# Editing an antibody against an HPt domain

The target is an HPt (histidine phosphotransfer) domain-containing protein from Bdellovibrionales, and the binder is an antibody Fv.

Target sequence: MSLDDLLKQLQKEYLEEIPSRIEGIQSHVDAKNMDALKEDFHKMKGTGKTYGIPEITELGEKMESLFLACPAQGLSRVNEALAILSRIHDSRTQGQAYMIHEDSRFMEIQKAS

Starting Fv: VH: EVQLQQSGAELVKPGASVKLSCTASGFTFTTYFMHWVKQRPEQGLEWIGRIDPAPGITKYDPKFQGKATITADTSSNSAYLQLSSLTSEDTAVYYCSRELSYNKPGYWGQGTLVTVSA VL: DIQMTQSPSSLSASLGGKVTITCKASQDISKILAWYQHKPGKGPRLLIHYASRLQPGIPSRFSGSGSGRDYSFSISNLEPEDIATYYCLQYRSGVTFGGGTKLEIK

In silico complex, binder last:
Amino acid sequence: MSLDDLLKQLQKEYLEEIPSRIEGIQSHVDAKNMDALKEDFHKMKGTGKTYGIPEITELGEKMESLFLACPAQGLSRVNEALAILSRIHDSRTQGQAYMIHEDSRFMEIQKAS
Amino acid sequence: EVQLQQSGAELVKPGASVKLSCTASGFTFTTYFMHWVKQRPEQGLEWIGRIDPAPGITKYDPKFQGKATITADTSSNSAYLQLSSLTSEDTAVYYCSRELSYNKPGYWGQGTLVTVSA
Amino acid sequence: DIQMTQSPSSLSASLGGKVTITCKASQDISKILAWYQHKPGKGPRLLIHYASRLQPGIPSRFSGSGSGRDYSFSISNLEPEDIATYYCLQYRSGVTFGGGTKLEIK
């Protein structure tokens, strides 16, 4: 197996876990667990680019910044973040990058962060 | 409070098309995906598809490809379901539903009865 | 696409009793499975997501389990308000409802 084949397989496995990560984030929202939510987005920031999905890192970075600055503001934006993450999953599963900077929800998250 | 108001009952002829509406209030329309679900008597619930209203991007159950077209209008906070080439199998109640979280419908409109009759 | 086979189609049980409903997927859905309660005149209510996680406000007498293709849902200490039709829903690839289970209290 070439290095390129290994990286593609790891990306595929990373994408397959996204529905479970969304479920975990939703559980933390339901519990209003701000520290866990910050950690969820911190992990997205730290892993997205490594697995070749830099738009996940961008989303994680901005959401983590909101939770660091004001947890209530972070919580108010999580549903938008989950919608964006769902779109990233759909696009990347079809082999296409999601144009996150064209997403108005992401633009609002950037302004708030 | 989240509210989804659906358009009224339709009586239509086979071969025609119909467009159903679902107007949302009580939340930011572009934040959540909107789903359409079909319910025939005695047959339970069938998922038709969903739309992300922000970019207007859809996903359909394969059974409804070519039958259903889902659109959204962010200026009126409305989602639409168009059904084409109607047959008696399209006679059903159609629900719109706002997504709670990833692919899980959660808030439901009152339903719209479509009756296809010669 | 993913098919969901739910059984039984109907059942009857006594107050205070326990019932179990099953769903089988046509392929592995990795616990991406929900359970809904549907009462006449109301929209369906989400009870359980990710096979076993209760939604906020749902009593612990509702439970779910399973993995792979095989999932189950149970209600213990049955109460009169539990009269409803129950559906599983897979949401791993598109969305597919099970055929439903009508629960009656005798």

The site is mostly helical. Pro19, Ile22 and Glu23 lie along one stretch, Asn79, Ser86, Arg87 and Asp90 along another, and Arg105 sits nearby. Binder residues carry H: or L: for the heavy or light chain, while target residues have no prefix. Numbering is sequential along each chain.

All structures and binding outcomes here are predictions, with no experiment behind them. Each mutant is made from, and compared with, the best design so far: the incumbent.

## 1. H:p.Asp52His

Predicted affinity drops sharply with H:p.Asp52His. In CDR-H2, H:Asp52 forms salt bridges with Arg87 and Arg105. Histidine lacks the negative charge those arginines attract, which may be why no reliable binding pose emerges.

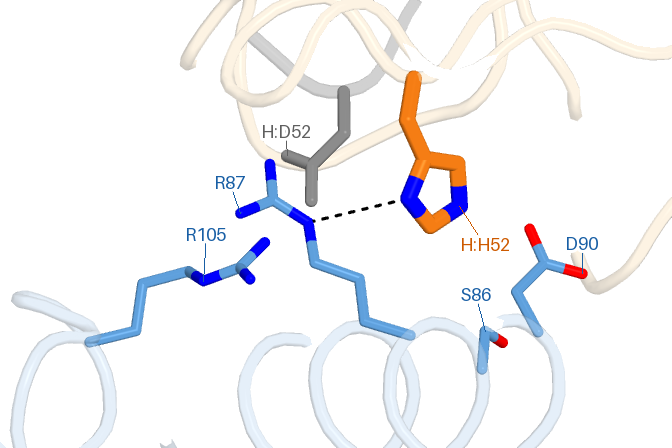
H:p.Asp52His near Ser86, Arg87, Asp90 and Arg105, with the old side chain gray, the new one orange and target residues blue. Dashes in these pictures mark polar contacts in a single prediction; the description keeps to bonds found in a majority of the models.

## 2. H:p.Pro55Gln

Binding-wise, the H:p.Pro55Gln mutant is predicted to improve, and it becomes the incumbent. The CDR-H2 proline only grazes Arg87 and Arg105. Glutamine's contacts are also light, but extend to Tyr98, Glu102, Asp103 and Ser104. A longer, flexible amide plausibly suits this polar patch.

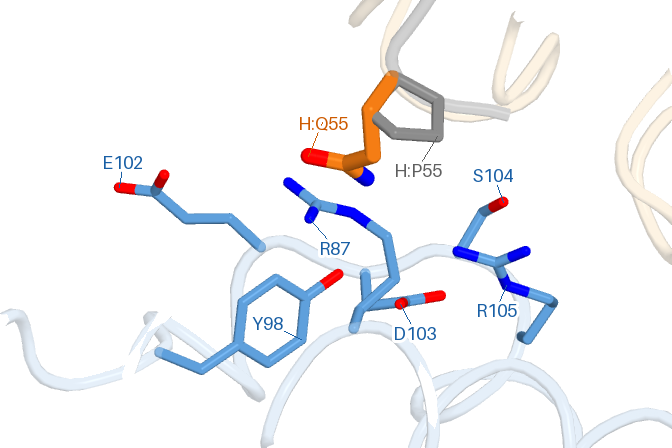
H:p.Pro55Gln beside Arg87, Tyr98 and Glu102 through Arg105.

## 3. H:p.Arg50Asn

Here the binder carries H:p.Arg50Asn, which is predicted to underperform the incumbent. H:Arg50, in CDR-H2, forms a salt bridge with Asp90. Asparagine, shorter and neutral, finds no lasting contact with the target.

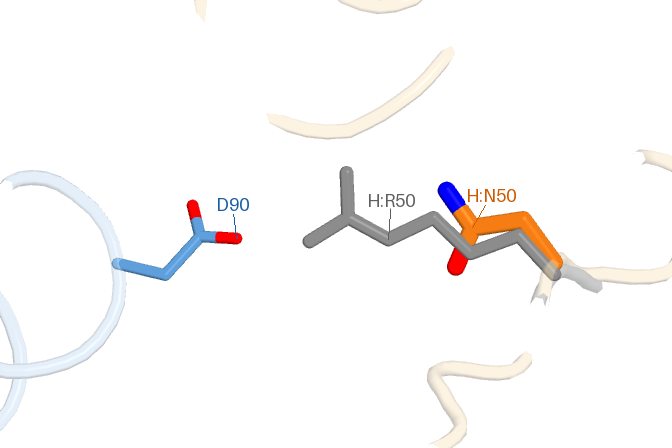
H:p.Arg50Asn and Asp90.

## 4. H:p.Asp52Gly

For H:p.Asp52Gly, computed affinity is far down. Glycine removes the side chain that pairs with Arg87 and Arg105, and the binder can no longer be placed with confidence. The lost charge is the likely cause, though a looser loop could contribute.

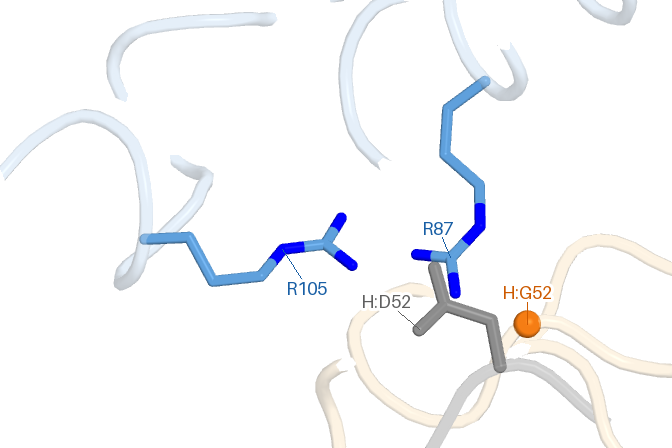
H:p.Asp52Gly with Arg87 and Arg105.

## 5. L:p.Tyr50Arg

In modelled binding, the L:p.Tyr50Arg mutant is badly impaired. The CDR-L2 tyrosine rests against Ser20 and Glu23. Arginine keeps only the Glu23 contact, and L:Arg53 loses its hydrogen bond to the Glu23 backbone. Even beside a glutamate, positive charge seems a poor substitute for the ring.

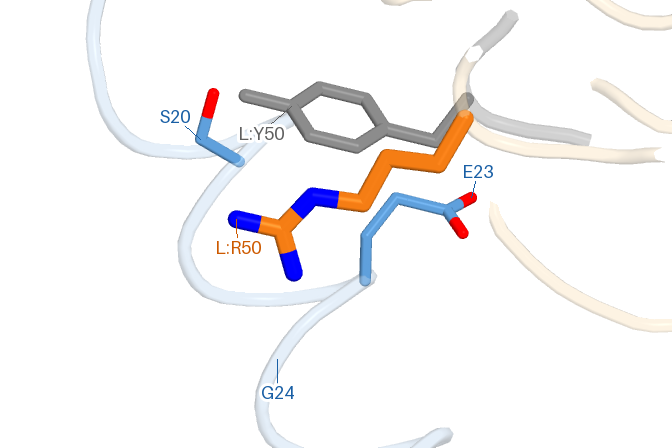
L:p.Tyr50Arg near Ser20, Glu23 and Gly24.

## 6. H:p.Asp52Glu

Carrying H:p.Asp52Glu, the binder is expected to fall far short of the incumbent. Glutamate keeps the charge that pairs H:Asp52 with Arg87 and Arg105, yet gives no dependable pose. Its extra methylene may misplace the carboxylate, suggesting that length matters alongside charge.

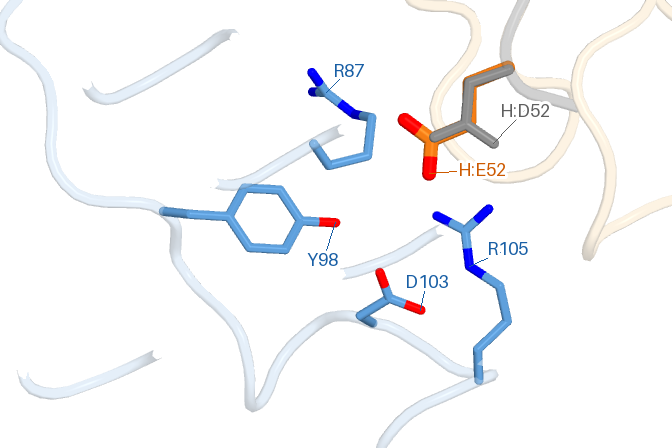
H:p.Asp52Glu laid onto the earlier design's pose, with Arg87, Tyr98, Asp103 and Arg105.

## 7. H:p.Lys104Phe

H:p.Lys104Phe sends predicted affinity steeply down. The CDR-H3 lysine forms a salt bridge with Glu23, which phenylalanine hardly reaches. H:Thr30 and H:Thr31 gain backbone hydrogen bonds to Arg105, but heavy-chain contacts with Asn79, Ser86 and Arg87 are lost. The binder may shift without this charge pair.

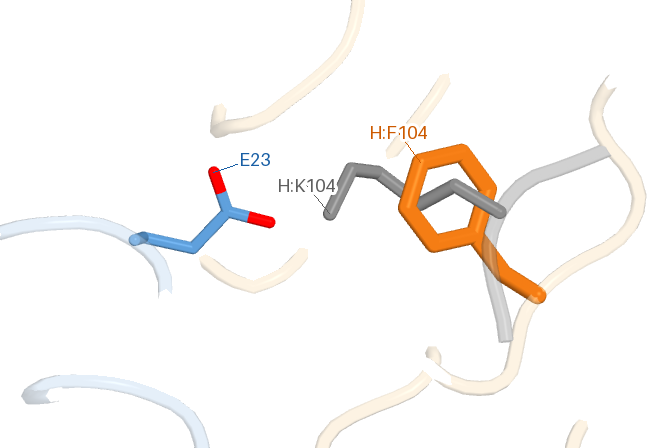
H:p.Lys104Phe and Glu23.

## 8. H:p.Arg50Tyr

Binding-wise, H:p.Arg50Tyr is predicted to be severely impaired. Tyrosine still reaches Asp90, but a hydrogen bond replaces the salt bridge. Together with the asparagine mutant, this suggests that Asp90 favors a partner with both reach and positive charge.

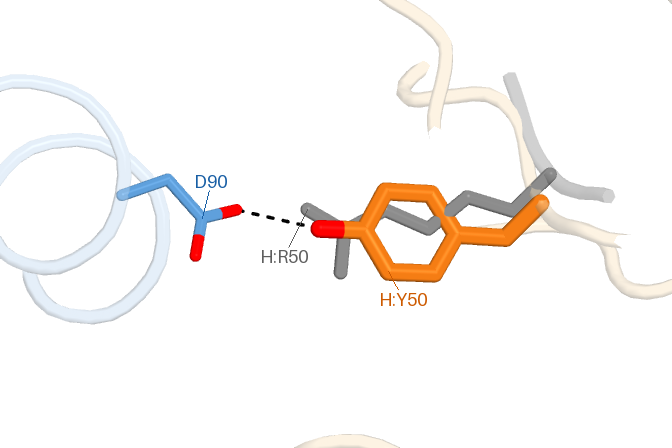
H:p.Arg50Tyr and Asp90.

## 9. L:p.Ile32Gln

With L:p.Ile32Gln, the binder greatly underperforms the incumbent in computed binding. Both side chains at this CDR-L1 position lie against Pro19, and L:Arg53 even gains a hydrogen bond to Ser27. The contacts don't explain the loss, though the nonpolar proline ring may prefer a hydrophobic neighbor.

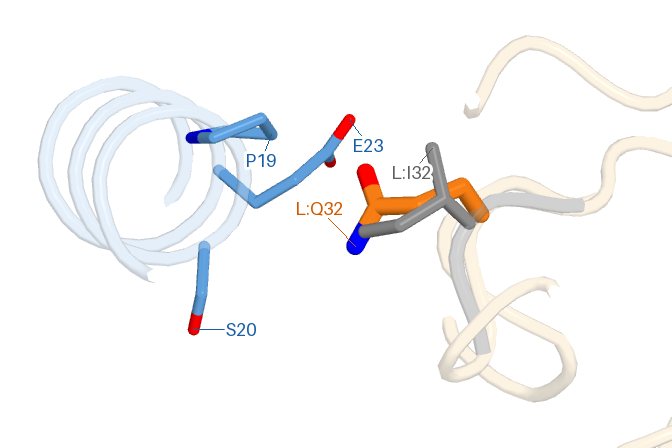
L:p.Ile32Gln near Pro19, Ser20 and Glu23.

## 10. L:p.Tyr50Val

Predicted affinity goes down with L:p.Tyr50Val. Like arginine, valine keeps the Glu23 contact while giving up Ser20 and the hydrogen bond from L:Arg53 to the Glu23 backbone. New packing between H:Ala54 and Arg105 apparently cannot make up for the missing ring.

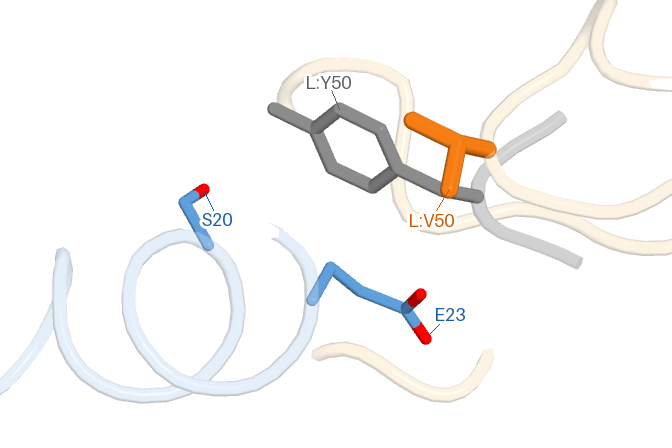
L:p.Tyr50Val with Ser20 and Glu23.

## 11. H:p.Gln55Ile

As for binding, the H:p.Gln55Ile mutant is modelled as much weaker. Isoleucine settles against Arg87 and Tyr98 but drops glutamine's light contacts with Glu102 through Arg105. Firmer packing may count for little when it places a greasy group among charged residues.

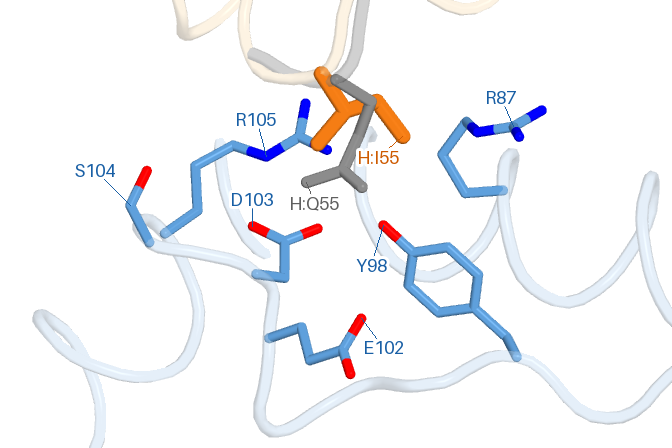
H:p.Gln55Ile beside Arg87, Tyr98 and Glu102 through Arg105.

## 12. H:p.Tyr102Phe

This binder carries H:p.Tyr102Phe, which outperforms the incumbent in predicted binding and takes its place. The CDR-H3 tyrosine sits against Pro19, Ile22 and His89, hydrogen-bonding to the last. Phenylalanine gives up that bond, keeps the packing and adds Ser86. Without its hydroxyl, the ring probably fits this partly hydrophobic surface better. In the new incumbent, H:Gln55 also hydrogen-bonds to Arg87 and Tyr98.

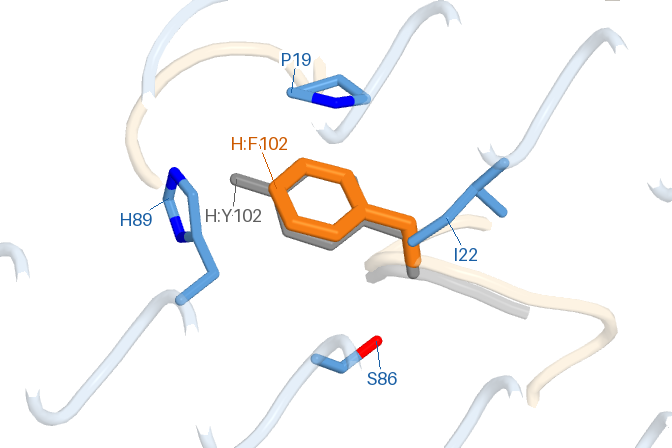
H:p.Tyr102Phe among Pro19, Ile22, Ser86 and His89.

## 13. L:p.Arg92Tyr

Computed affinity falls a long way with L:p.Arg92Tyr. In CDR-L3, L:Arg92 forms a salt bridge with Glu16, whereas tyrosine merely brushes Glu16 and Pro19. L:Ile32 and L:Tyr50 also lose Ser20, so the bridge may help hold the light chain against this helix.

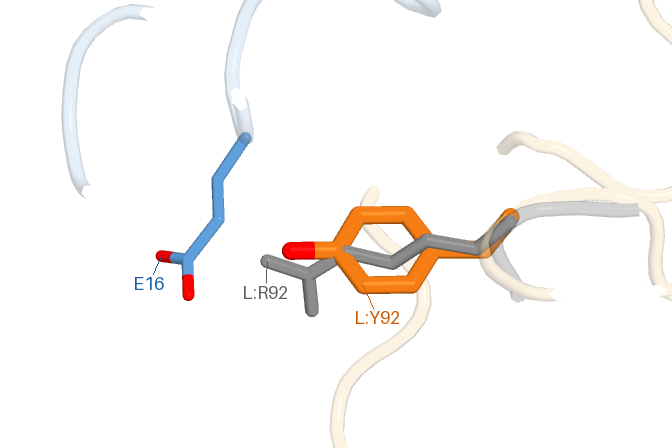
L:p.Arg92Tyr and Glu16.

## 14. H:p.Ser101Ile

Binding-wise, the H:p.Ser101Ile mutant is expected to be impaired. The CDR-H3 serine skims Ile22, Gln26 and Leu82. Isoleucine presses on Leu82, but H:Gln55 loses its hydrogen bonds to Arg87 and Tyr98. The added bulk may nudge the heavy chain out of position.

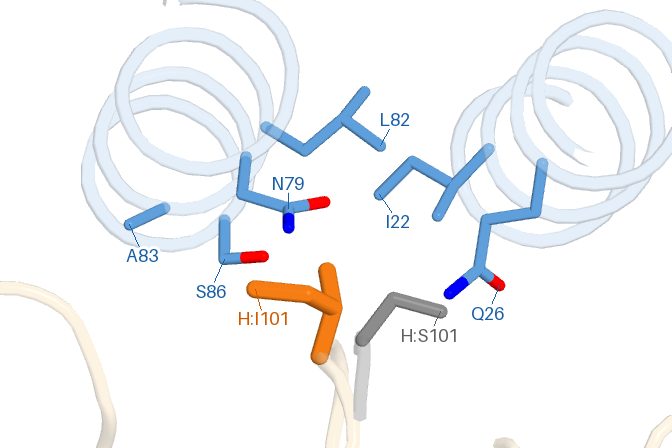
H:p.Ser101Ile with nearby residues including Ile22, Gln26 and Leu82.

## 15. L:p.Ile32Val

Bearing L:p.Ile32Val, the binder trails the incumbent in predicted binding. Isoleucine now spans Pro19 and Ser20, while valine, one carbon smaller, covers only Pro19. L:Tyr50 gains a hydrogen bond to Ser20, which seems not to repay the lost packing.

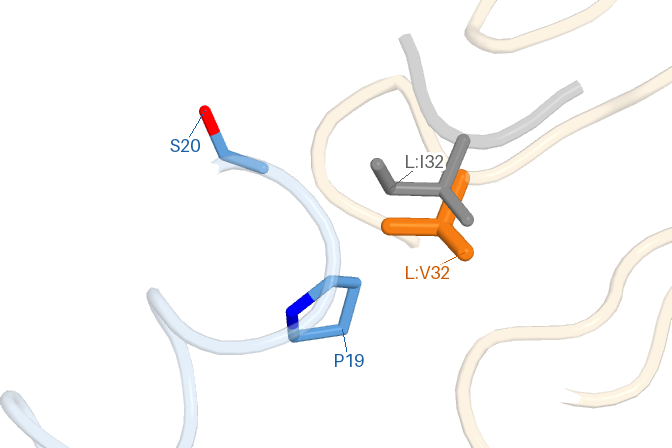
L:p.Ile32Val with Pro19 and Ser20.

## 16. H:p.Phe102Met

For H:p.Phe102Met, modelled affinity is sharply down. Methionine retains Pro19, Ile22 and His89 but loses Ser86. Elsewhere, H:Thr31 comes off Asn79 and the H:Gln55 hydrogen bonds disappear. Hydrophobicity alone looks insufficient here, and a flat, rigid ring may steady the wider interface.

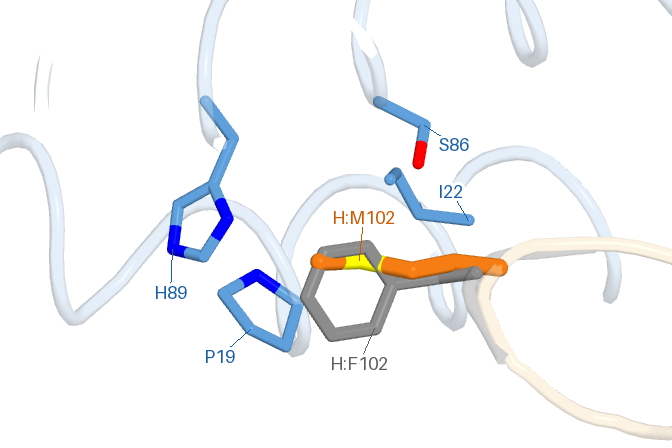
H:p.Phe102Met among Pro19, Ile22, Ser86 and His89.

## 17. L:p.Tyr91Trp

In predicted binding, the L:p.Tyr91Trp mutant is heavily impaired. The CDR-L3 tyrosine leans on Glu23 and hydrogen-bonds to it, while tryptophan makes no consistent target contact. L:Ile32 also loses Ser20, and L:Arg53 its bond to the Glu23 backbone. The larger ring, lacking a hydroxyl, probably fits poorly.

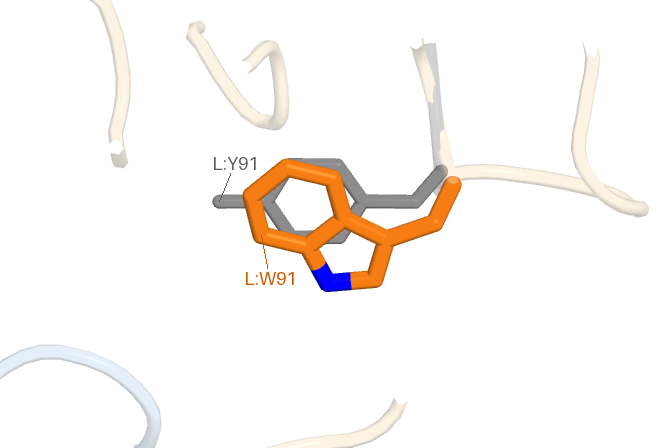
L:p.Tyr91Trp, with the old binder laid onto the new pose and no target residue near enough to draw.

## 18. H:p.Ser101Ala

Here the binder carries H:p.Ser101Ala, which roughly matches the incumbent in computed binding and is not carried forward. Alanine turns serine's glancing contacts with Gln26 and Leu82 into packing, and H:Lys104 gains a hydrogen bond to Gln26. These additions bring no clear benefit, but small size seems to matter more here than the hydroxyl.

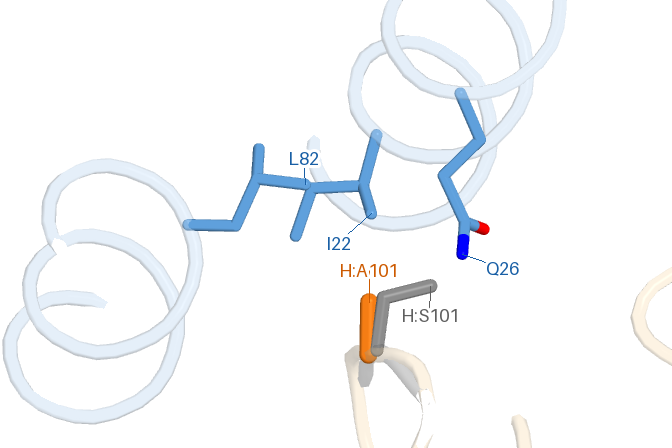
H:p.Ser101Ala with Ile22, Gln26 and Leu82.

## What this target wants

The best design combines H:p.Pro55Gln and H:p.Tyr102Phe. It is predicted to bind far better than the starting Fv, with a confidently modelled interface.

Final Fv: VH: EVQLQQSGAELVKPGASVKLSCTASGFTFTTYFMHWVKQRPEQGLEWIGRIDPAQGITKYDPKFQGKATITADTSSNSAYLQLSSLTSEDTAVYYCSRELSFNKPGYWGQGTLVTVSA VL: DIQMTQSPSSLSASLGGKVTITCKASQDISKILAWYQHKPGKGPRLLIHYASRLQPGIPSRFSGSGSGRDYSFSISNLEPEDIATYYCLQYRSGVTFGGGTKLEIK

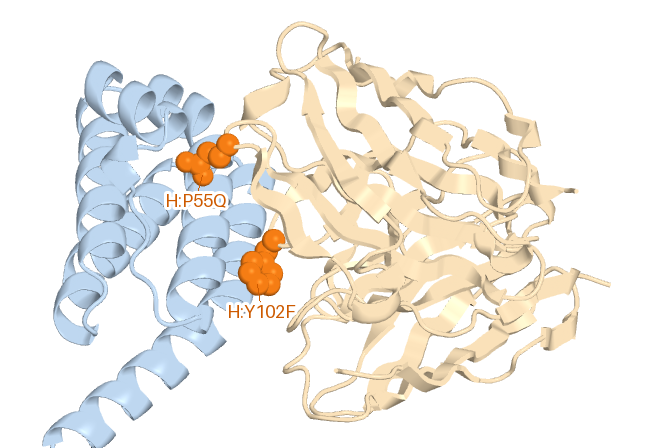
The final complex, with the target pale blue, the binder pale orange and the side chains from H:p.Pro55Gln and H:p.Tyr102Phe as orange spheres.

The predictions favor precisely placed opposite charges: H:Asp52 for Arg87 and Arg105, H:Arg50 for Asp90, H:Lys104 for Glu23, and L:Arg92 for Glu16. On the helix bearing Pro19 and Glu23, they favor the plain aromatic ring of H:Phe102, the hydrophobic reach of L:Ile32, and the rings of L:Tyr50 and L:Tyr91. Polar H:Gln55 suits the patch around Tyr98, and a small serine or alanine suits H:101.

Other contacts, including H:Tyr32 with Asn79, H:Phe33 with Arg87, H:Lys59 with Asp90 and L:His49 with Glu23, belong to the modelled interface, but no mutant tests their preferences.

The predictions argue against neutralizing the tested salt bridges, replacing rings with nonaromatic side chains, or adding bulk near Leu82. Even conservative swaps deserve caution: glutamate at H:52, valine at L:32 and tryptophan at L:91 all weaken predicted binding.